Researcher: The target is the Antitoxin Xre/MbcA/ParS-like toxin-binding domain-containing protein from Flavobacteriaceae.

Target sequence: MEALTLTSYIDNRNDSPQNKLKIIHATRNGVTRSQLKKFSLRVALPLTKISEIVPASYSTLSKKTSYDKEVSERLFEIAEVYSKGFEVFGDEKKFTRWLNKKSKVLGGQTPFSLLDTSYGVKLVIDEIRRIDYGIFA

Starting minibinder: RRRRRRDDDDDAVINEAAEGGLDDPEAIIEVIRIAIGYLQRPDPDEDDYYLAALLLRHARRALQ

Structure prediction before any mutation:
Amino acid sequence: MEALTLTSYIDNRNDSPQNKLKIIHATRNGVTRSQLKKFSLRVALPLTKISEIVPASYSTLSKKTSYDKEVSERLFEIAEVYSKGFEVFGDEKKFTRWLNKKSKVLGGQTPFSLLDTSYGVKLVIDEIRRIDYGIFA
Amino acid sequence: RRRRRRDDDDDAVINEAAEGGLDDPEAIIEVIRIAIGYLQRPDPDEDDYYLAALLLRHARRALQ
């Protein structure tokens, strides 16, 4: 059985129930530092920025070899945001710029700053969906 | 006496590459060295090749 990683979620999105179970198992097993380094480079998001939105310090992220369930779950939530954003924007640089620009719809905050809670992740995903819908409408 | 440069300095360079701000030629060279290091491990796996490729992509973009 091939283990699901953060980058495979980005590069090879699969929304099947089977894939969702793989995400649950990966979260329980714990994301490894190697997986995190690859994700960080893949989406151009440095560990310093990741530490702002996950429940772990920069020191913890840089020194531990694997992460607990709470951190791992947040990392997969963040990966989902990037996967959807890359798909909808069609341009990774455009999505990254949007993610880091203050938004009146989001109360003057950047979409990135809202990724520190599951509620914020949901708001950001909903905003991405709204943009997607507007493109086709 | 620890060789802190290898571990901590490598992580700092990787983090800088992820920010997309490789303006210093010495930083670009260091990213390339780190990428080569992954390929020179005794038994590199698919993850080592993937990480090396990502680092080299960042270095290439910095050189334009």
């Amino acid at each position: 059985m091939e283990a699901l990683t953060l980058t495979s979620y980005i590069d090879n999105r699969n929304d099947s129930p089977q894939n969702k179970l793989k995400i649950i198992h990966a979260t329980r097993n714990g994301v490894t530092r190697s997986q995190l380094k690859k994700f960080s480079l893949r989406v151009a998001l440095p560990l310093t920025k990741i530490s702002e939105i996950v429940p772990a310090s920069y020191s913890t992220l840089s020194k531990k070899t694997s992460y607990d369930k709470e951190v791992s779950e947040r990392l997969f939530e963040i990966a989902e945001v990037y996967s959807k954003g890359f798909e909808v924007f069609g341009d990774e640089k455009k999505f990254t710029r949007w993610l880091n620009k203050k938004s009146k719809v989001l109360g003057g905050q950047t979409p990135f700053s809202l990724l520190d809670t599951s509620y914020g992740v949901k708001l950001v995903i909903d905003e991405i969906r709204r943009i997607d819908y507007g493109i086709f409408a | 006496r620890r060789r802190r440069r290898r571990d901590d300095d490598d992580d700092a360079v990787i983090n800088e590459a992820a920010e997309g701000g490789l303006d210093d030629p010495e930083a670009i060279i260091e990213v390339i060295r780190i990428a080569i290091g992954y390929l020179q491990r005794p038994d590199p796996d698919e993850d080592d090749y993937y990480l090396a490729a990502l680092l080299l992509r960042h270095a290439r973009r910095a050189l334009q």

Modeller: Every structure and binding outcome here is computed, not measured.

Researcher: The first mutant is A17->R/H58->N, in binder helices 1 and 3. How does it alter the interaction with the target?

Modeller: The starting design, our template, has no reliable placement on the target, so neither old residue has assignable contacts. The predicted interaction is diminished. The mutant is also unplaced, and neither mutation can be singled out.

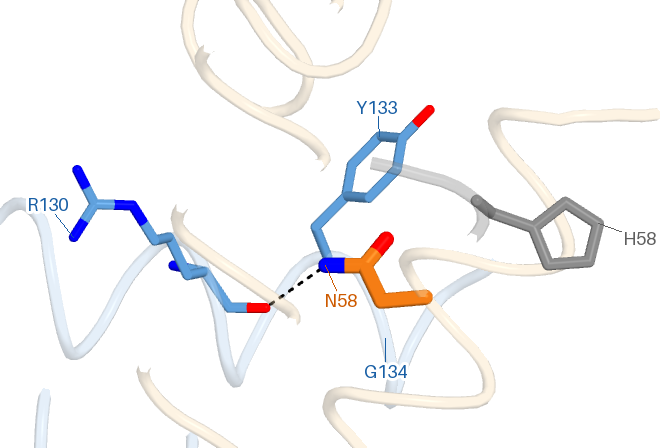
Binder H58->N near target R130, Y133 and G134, with the template overlaid on the mutant's pose, the old side chain gray, the new one orange and target residues blue. Each close-up shows one of several predicted models, with close polar atoms joined by dashes; some don't hold up in repeat predictions, and the text doesn't count them.

Researcher: True or false: A18->P, in helix 1 of the unplaced template, strengthens binding.

Modeller: False; predicted binding gets weaker. No dependable pose emerges, but proline lacks a backbone amide hydrogen and may disrupt the helix.

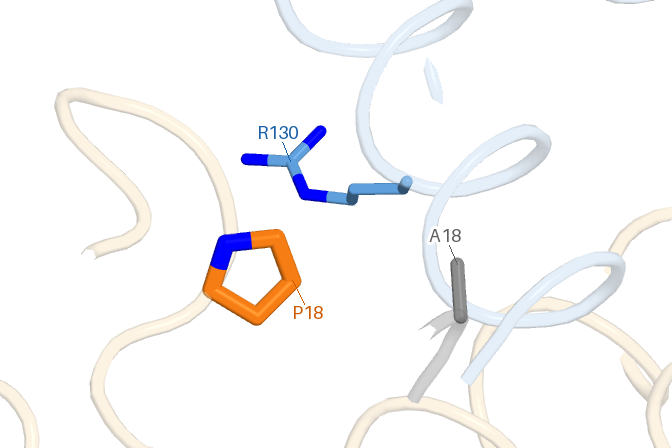
Binder A18->P near target R130, with the template overlaid on the mutant's pose.

Researcher: What does N15->V/R60->L, in binder helices 1 and 3, do to affinity?

Modeller: It reduces predicted affinity. Both polar side chains become hydrophobic, but with docking uncertain before and after, contacts cannot explain the loss.

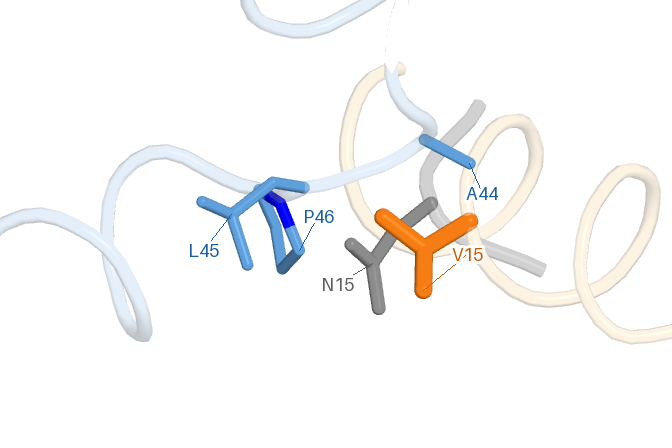
Binder N15->V near target A44, L45 and P46, with the template overlaid on the mutant's pose.

Researcher: How does H58->R, in binder helix 3, alter the interaction?

Modeller: The computed interaction is diminished, again without a settled pose. Arginine brings more length and positive charge than histidine, but why that hurts is unclear.

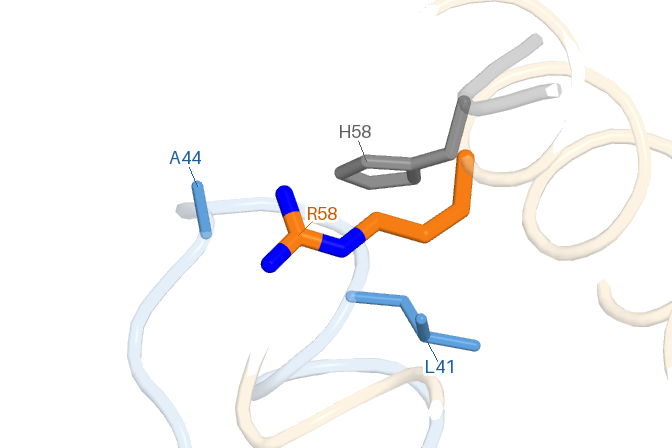
Binder H58->R beside target L41 and A44.

Researcher: True or false: the binder mutation A18->D strengthens binding.

Modeller: False; binding is expected to weaken, and the placement stays uncertain. Aspartate, like proline, favors a helix less than alanine does, which could account for both results here.

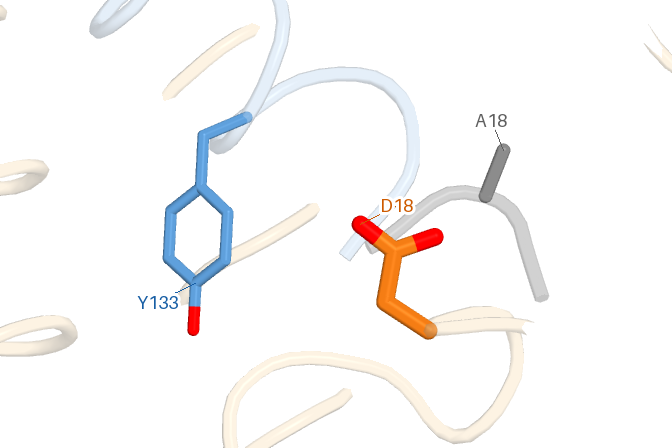
Binder A18->D near target Y133, with the template overlaid on the mutant's pose.

Researcher: What does D11->P, early in binder helix 1, do to affinity?

Modeller: It lowers modelled affinity. The mutation removes a negative charge and constrains the backbone, but there is no trustworthy pose to show whether either matters.

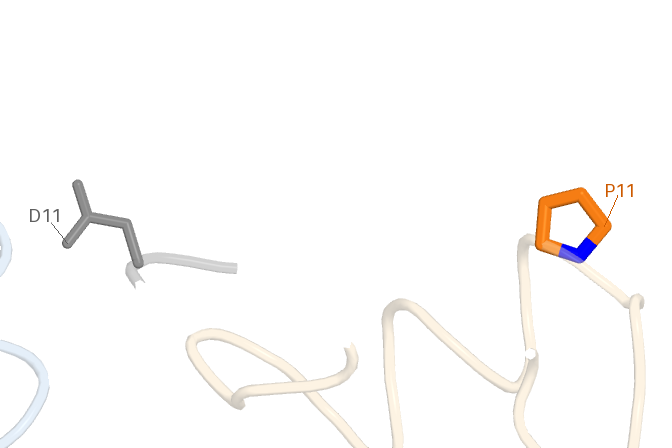
Binder D11->P, with the template overlaid on the mutant's pose and no target residue close enough to draw.

Researcher: How does A17->P/Y50->R, in binder helices 1 and 3, alter the interaction?

Modeller: The predicted interaction is diminished, with docking unresolved. Proline may distort helix 1, though its effect cannot be separated from the arginine's.

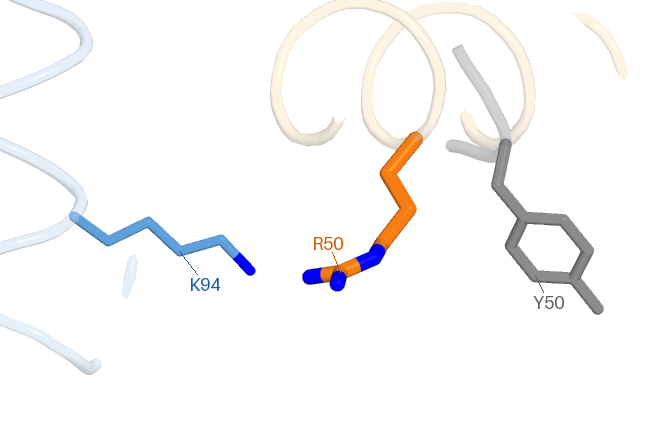
Binder Y50->R near target K94, with the template overlaid on the mutant's pose.

Researcher: True or false: E19->K, a charge reversal in binder helix 1, strengthens binding.

Modeller: False; predicted binding is essentially unchanged, and the template stays. Neither version docks convincingly, and the sign of this charge seems to matter little.

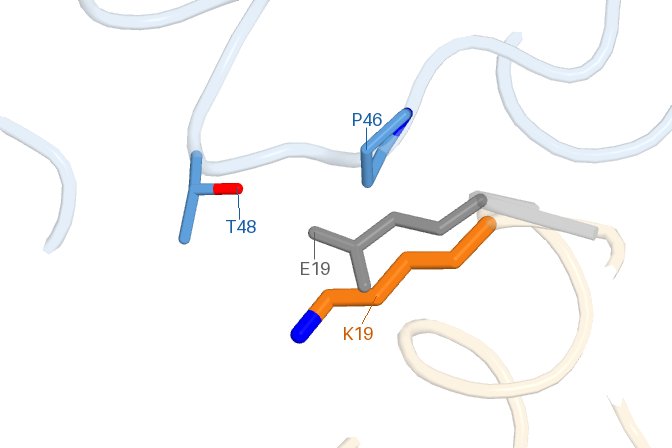
Binder E19->K beside target P46 and T48.

Researcher: What does Y50->F, in binder helix 3, do to affinity?

Modeller: It reduces computed affinity. Only the hydroxyl is removed, suggesting that a polar group is useful here, although the uncertain pose identifies no partner.

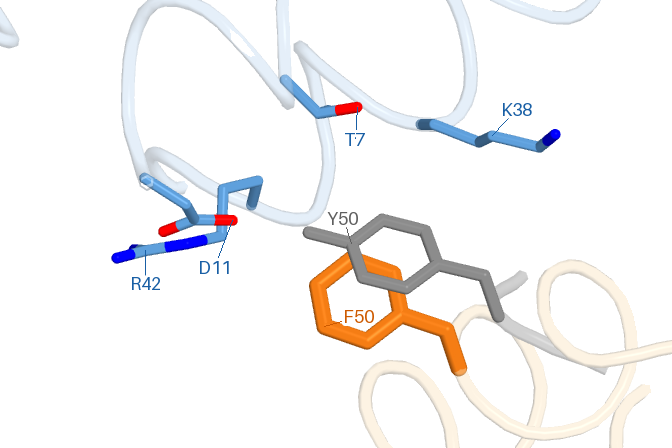
Binder Y50->F among target T7, D11, K38 and R42.

Researcher: How does E19->A, in binder helix 1, alter the interaction?

Modeller: The predicted interaction is enhanced, and this mutant becomes the template. The binder now takes a defined pose, with its A19 against target P46. Since lysine makes little difference here, the likely benefit is a small, nonpolar, helix-friendly side chain next to the proline ring.

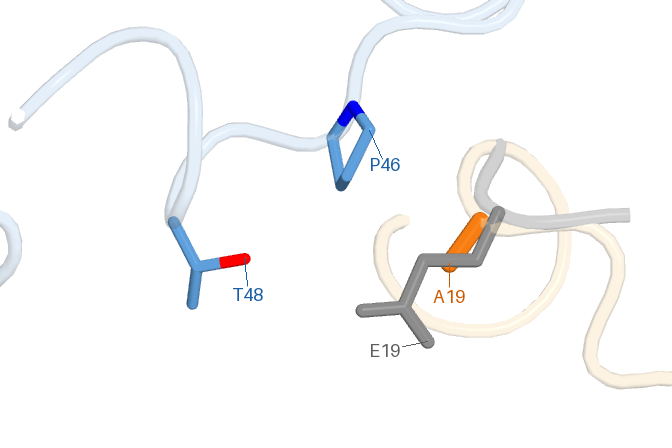
Binder E19->A beside target P46 and T48.

Researcher: Take D11->E/Y50->W. In the template, binder D11 forms a salt bridge with target K37, while binder Y50 rests against target T7 and K38 and hydrogen-bonds to the target's own D11. True or false: the pair strengthens binding.

Modeller: False; predicted binding gets far weaker, and the defined pose is lost. Glutamate keeps the charge but extends its reach, while tryptophan adds bulk and lacks the hydroxyl. Either could spoil the fit.

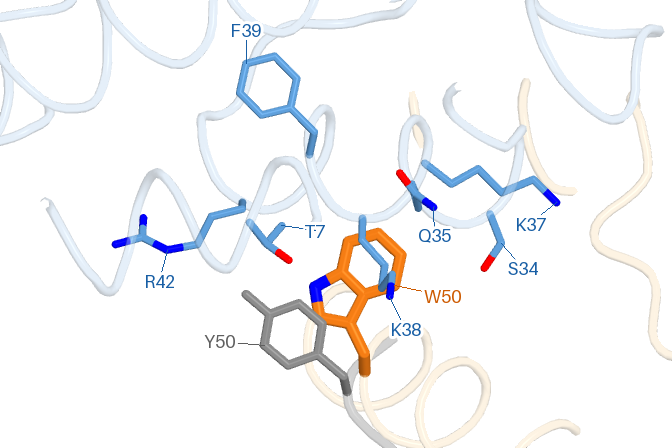
Binder Y50->W overlaid on the template's pose, near target residues including T7, K37, K38 and R42.

Researcher: What does N15->Q/D47->T do to affinity? Binder N15 touches target P46 and hydrogen-bonds to the backbone of target L47 and T48, and binder D47 makes a salt bridge with target K38.

Modeller: It reduces predicted affinity sharply, leaving no reliable pose. Glutamine may be too long for those backbone bonds, and threonine cannot supply the salt bridge. Their separate costs are unknown.

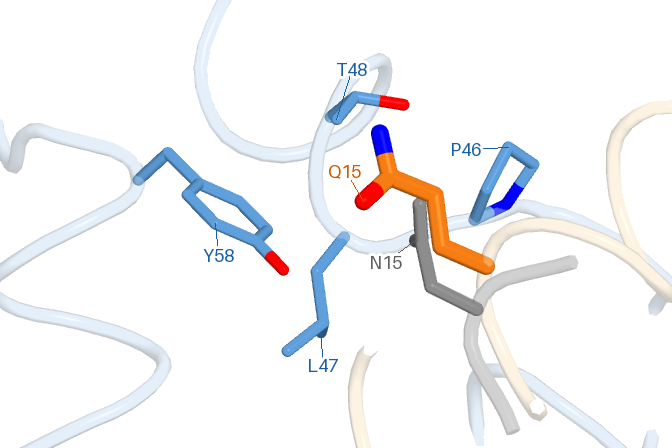
Binder N15->Q overlaid on the template's pose, near target P46, L47, T48 and Y58.

Researcher: How does Y50->T/L55->W alter the interaction? Binder Y50 meets target T7, D11 and K38, and binder L55 lies against target L41.

Modeller: The modelled interaction is greatly diminished, and docking becomes uncertain. Threonine may be too short to reach the tyrosine's partners, or tryptophan may crowd target L41, or both.

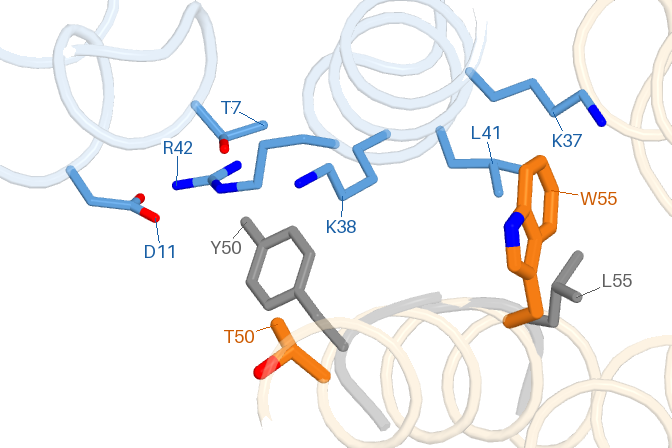
Binder Y50->T/L55->W overlaid on the template's pose, near target T7, D11, K37, K38, L41 and R42.

Researcher: In A18->M/Y38->Q, binder A18 starts against target P46, while binder Y38, in helix 2, only grazes target K37. True or false: these mutations strengthen binding.

Modeller: False; binding is predicted to be far weaker, with no settled placement. Methionine plausibly overfills the space beside target P46, but losing the tyrosine could also contribute.

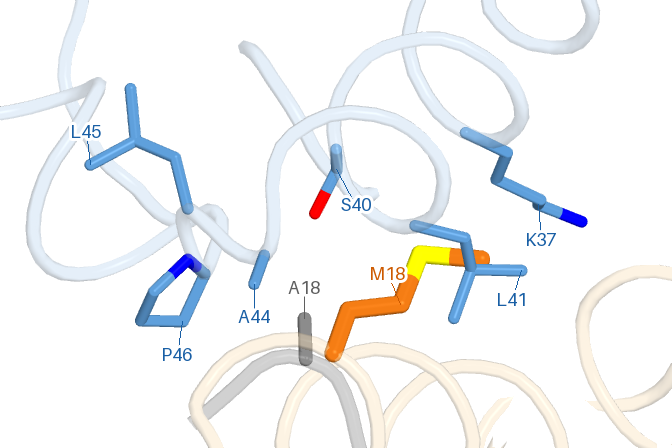
Binder A18->M overlaid on the template's pose, near target residues including L41, A44, L45 and P46.

Researcher: What does A27->L/L51->I do to affinity? Binder A27, in helix 2, has no consistent target contact, and binder L51, in helix 3, leans on target K37 and K38.

Modeller: It raises predicted affinity, so both mutations join A19 in the template. Binder L27 still has no steady partner on the target, and I51 sits against target K38. Binder Y38 gains a hydrogen bond to target K37, and binder D47 gains packing against target K38. Meanwhile, binder L54 and H58 lose their packing with target K38 and L41, respectively. These mixed changes give no clear explanation. Altered packing between the binder's helices is possible, and neither mutation can take the credit alone.

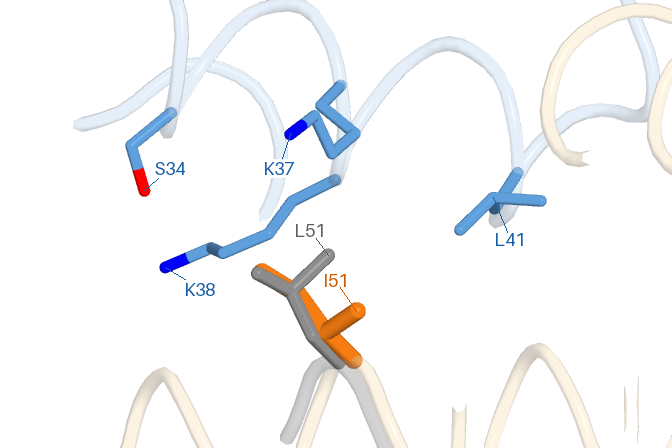
Binder L51->I among target S34, K37, K38 and L41.

Researcher: How does A18->L/L55->W alter the interaction? Binder A18 contacts target P46, and binder L55 contacts target L41.

Modeller: The predicted interaction is greatly diminished. Binder L18 spreads over target A44, L45 and P46, and binder W55 still meets target L41. Binder D11 and N15 gain packing against target L47, and N15 hydrogen-bonds to target Y58. However, binder A19 leaves target P46, and binder Y38 loses its bond to target K37. The added bulk probably shifts the binder into a poorer fit despite the new contacts, though either mutation could be responsible.

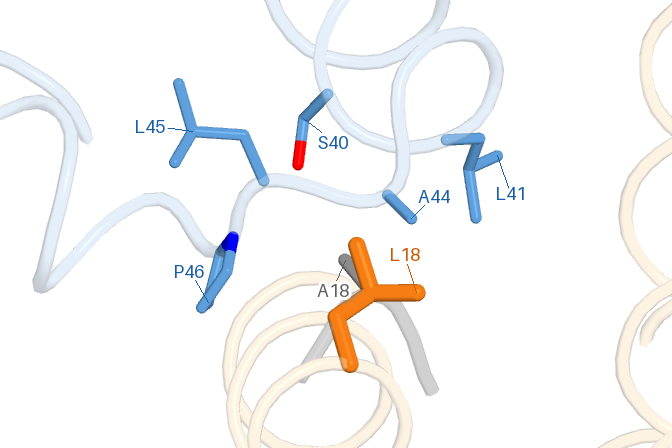
Binder A18->L among target S40, L41, A44, L45 and P46.

Researcher: True or false: Y50->Q strengthens binding. Binder Y50 still lies against target T7 and K38 and hydrogen-bonds to target D11.

Modeller: True, predicted binding improves greatly, and Q50 enters the template. It gives up target T7 and D11 but both touches and hydrogen-bonds to target K38. Binder N15 gains a hydrogen bond to target Y58, while binder D47 and L54 pick up packing against target S34 and K38, respectively.

A slim, neutral amide probably suits this lysine, lying along its carbon chain and accepting a bond from its charged tip. Phenylalanine and tryptophan have no comparable acceptor, threonine is short, and arginine shares the lysine's charge. Of those four, though, only phenylalanine appears as a single mutation.

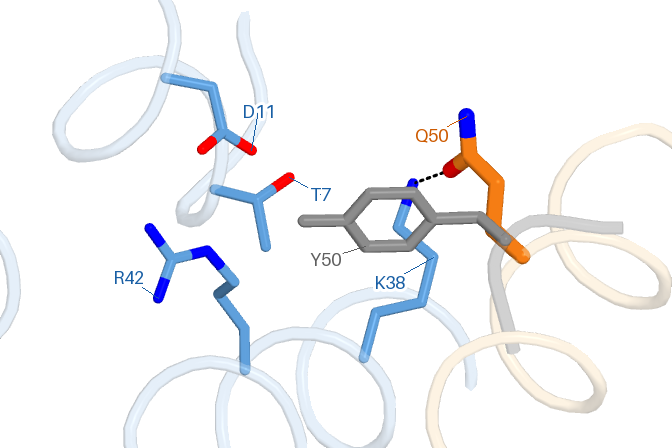
Binder Y50->Q among target T7, D11, K38 and R42.

Researcher: What does N15->H do to affinity? Binder N15 nestles against target P46 and L47, hydrogen-bonding to the L47 backbone and to target Y58.

Modeller: It reduces expected affinity sharply, so the template stays. Binder H15 touches target P46 and T48 and hydrogen-bonds to T48, but the bonds to target L47 and Y58 disappear. Binder R57 gains a salt bridge with target E92, while binder D47 loses its hydrogen bond to target Q35. The ring apparently cannot reproduce the geometry of asparagine's short amide, which also fits the losses in the double mutants carrying valine or glutamine here.

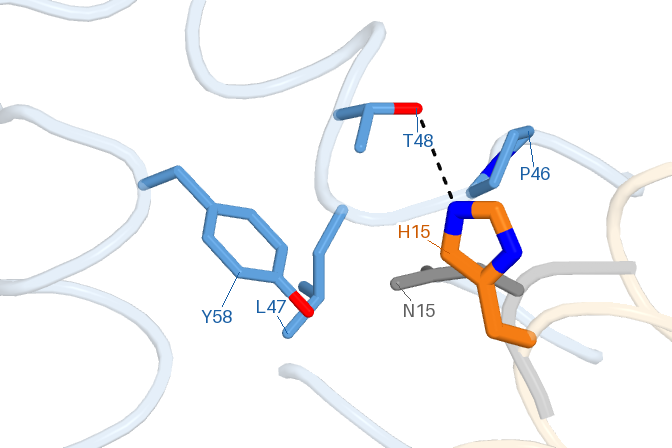
Binder N15->H among target P46, L47, T48 and Y58.

Researcher: Which design is best overall?

Modeller: The one carrying E19->A/A27->L/Y50->Q/L51->I. It is predicted to bind far better than the starting design, with a confidently modelled interface.

Final sequence: RRRRRRDDDDDAVINEAAAGGLDDPELIIEVIRIAIGYLQRPDPDEDDYQIAALLLRHARRALQ

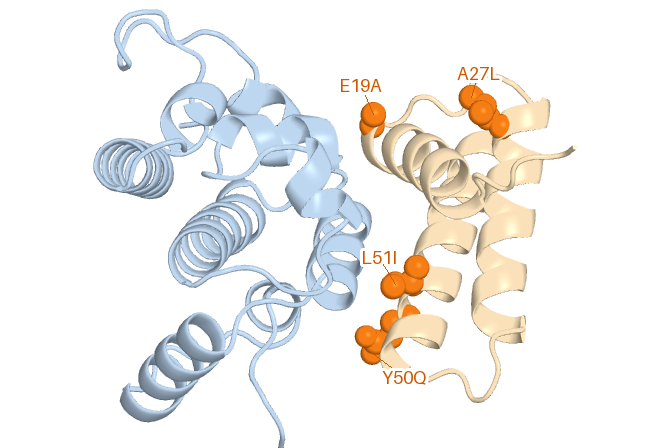
The whole final complex, with the target pale blue, the binder pale orange and side chains that differ from the start as orange spheres.

Researcher: What does this target want from a binder?

Modeller: The predictions favor small side chains on binder helix 1 facing the target's A44 to P46 loop, with alanine at both 18 and 19. They favor asparagine at binder position 15, bonding to the target's L47 backbone and Y58. On the same helix, acidic D11 pairs with target K37.

On binder helix 3, they favor surrounding target K38 with an acid at 47, a neutral amide at 50, and aliphatic side chains at 51 and 54. Binder D47 also bonds to target Q35. Target L41 is covered by the binder's hydrophobic I14, L54 and L55, together with H58, which also bonds to its backbone. Binder R57 sits near the like charge of target R42, but no mutant tests whether that costs anything.

The predictions disfavor proline in helix 1, aspartate at binder position 18, a long charged residue at 19 and replacing N15. They also argue against added bulk at 18 or 55 and losing the acid at 47, although that evidence comes only from paired mutations.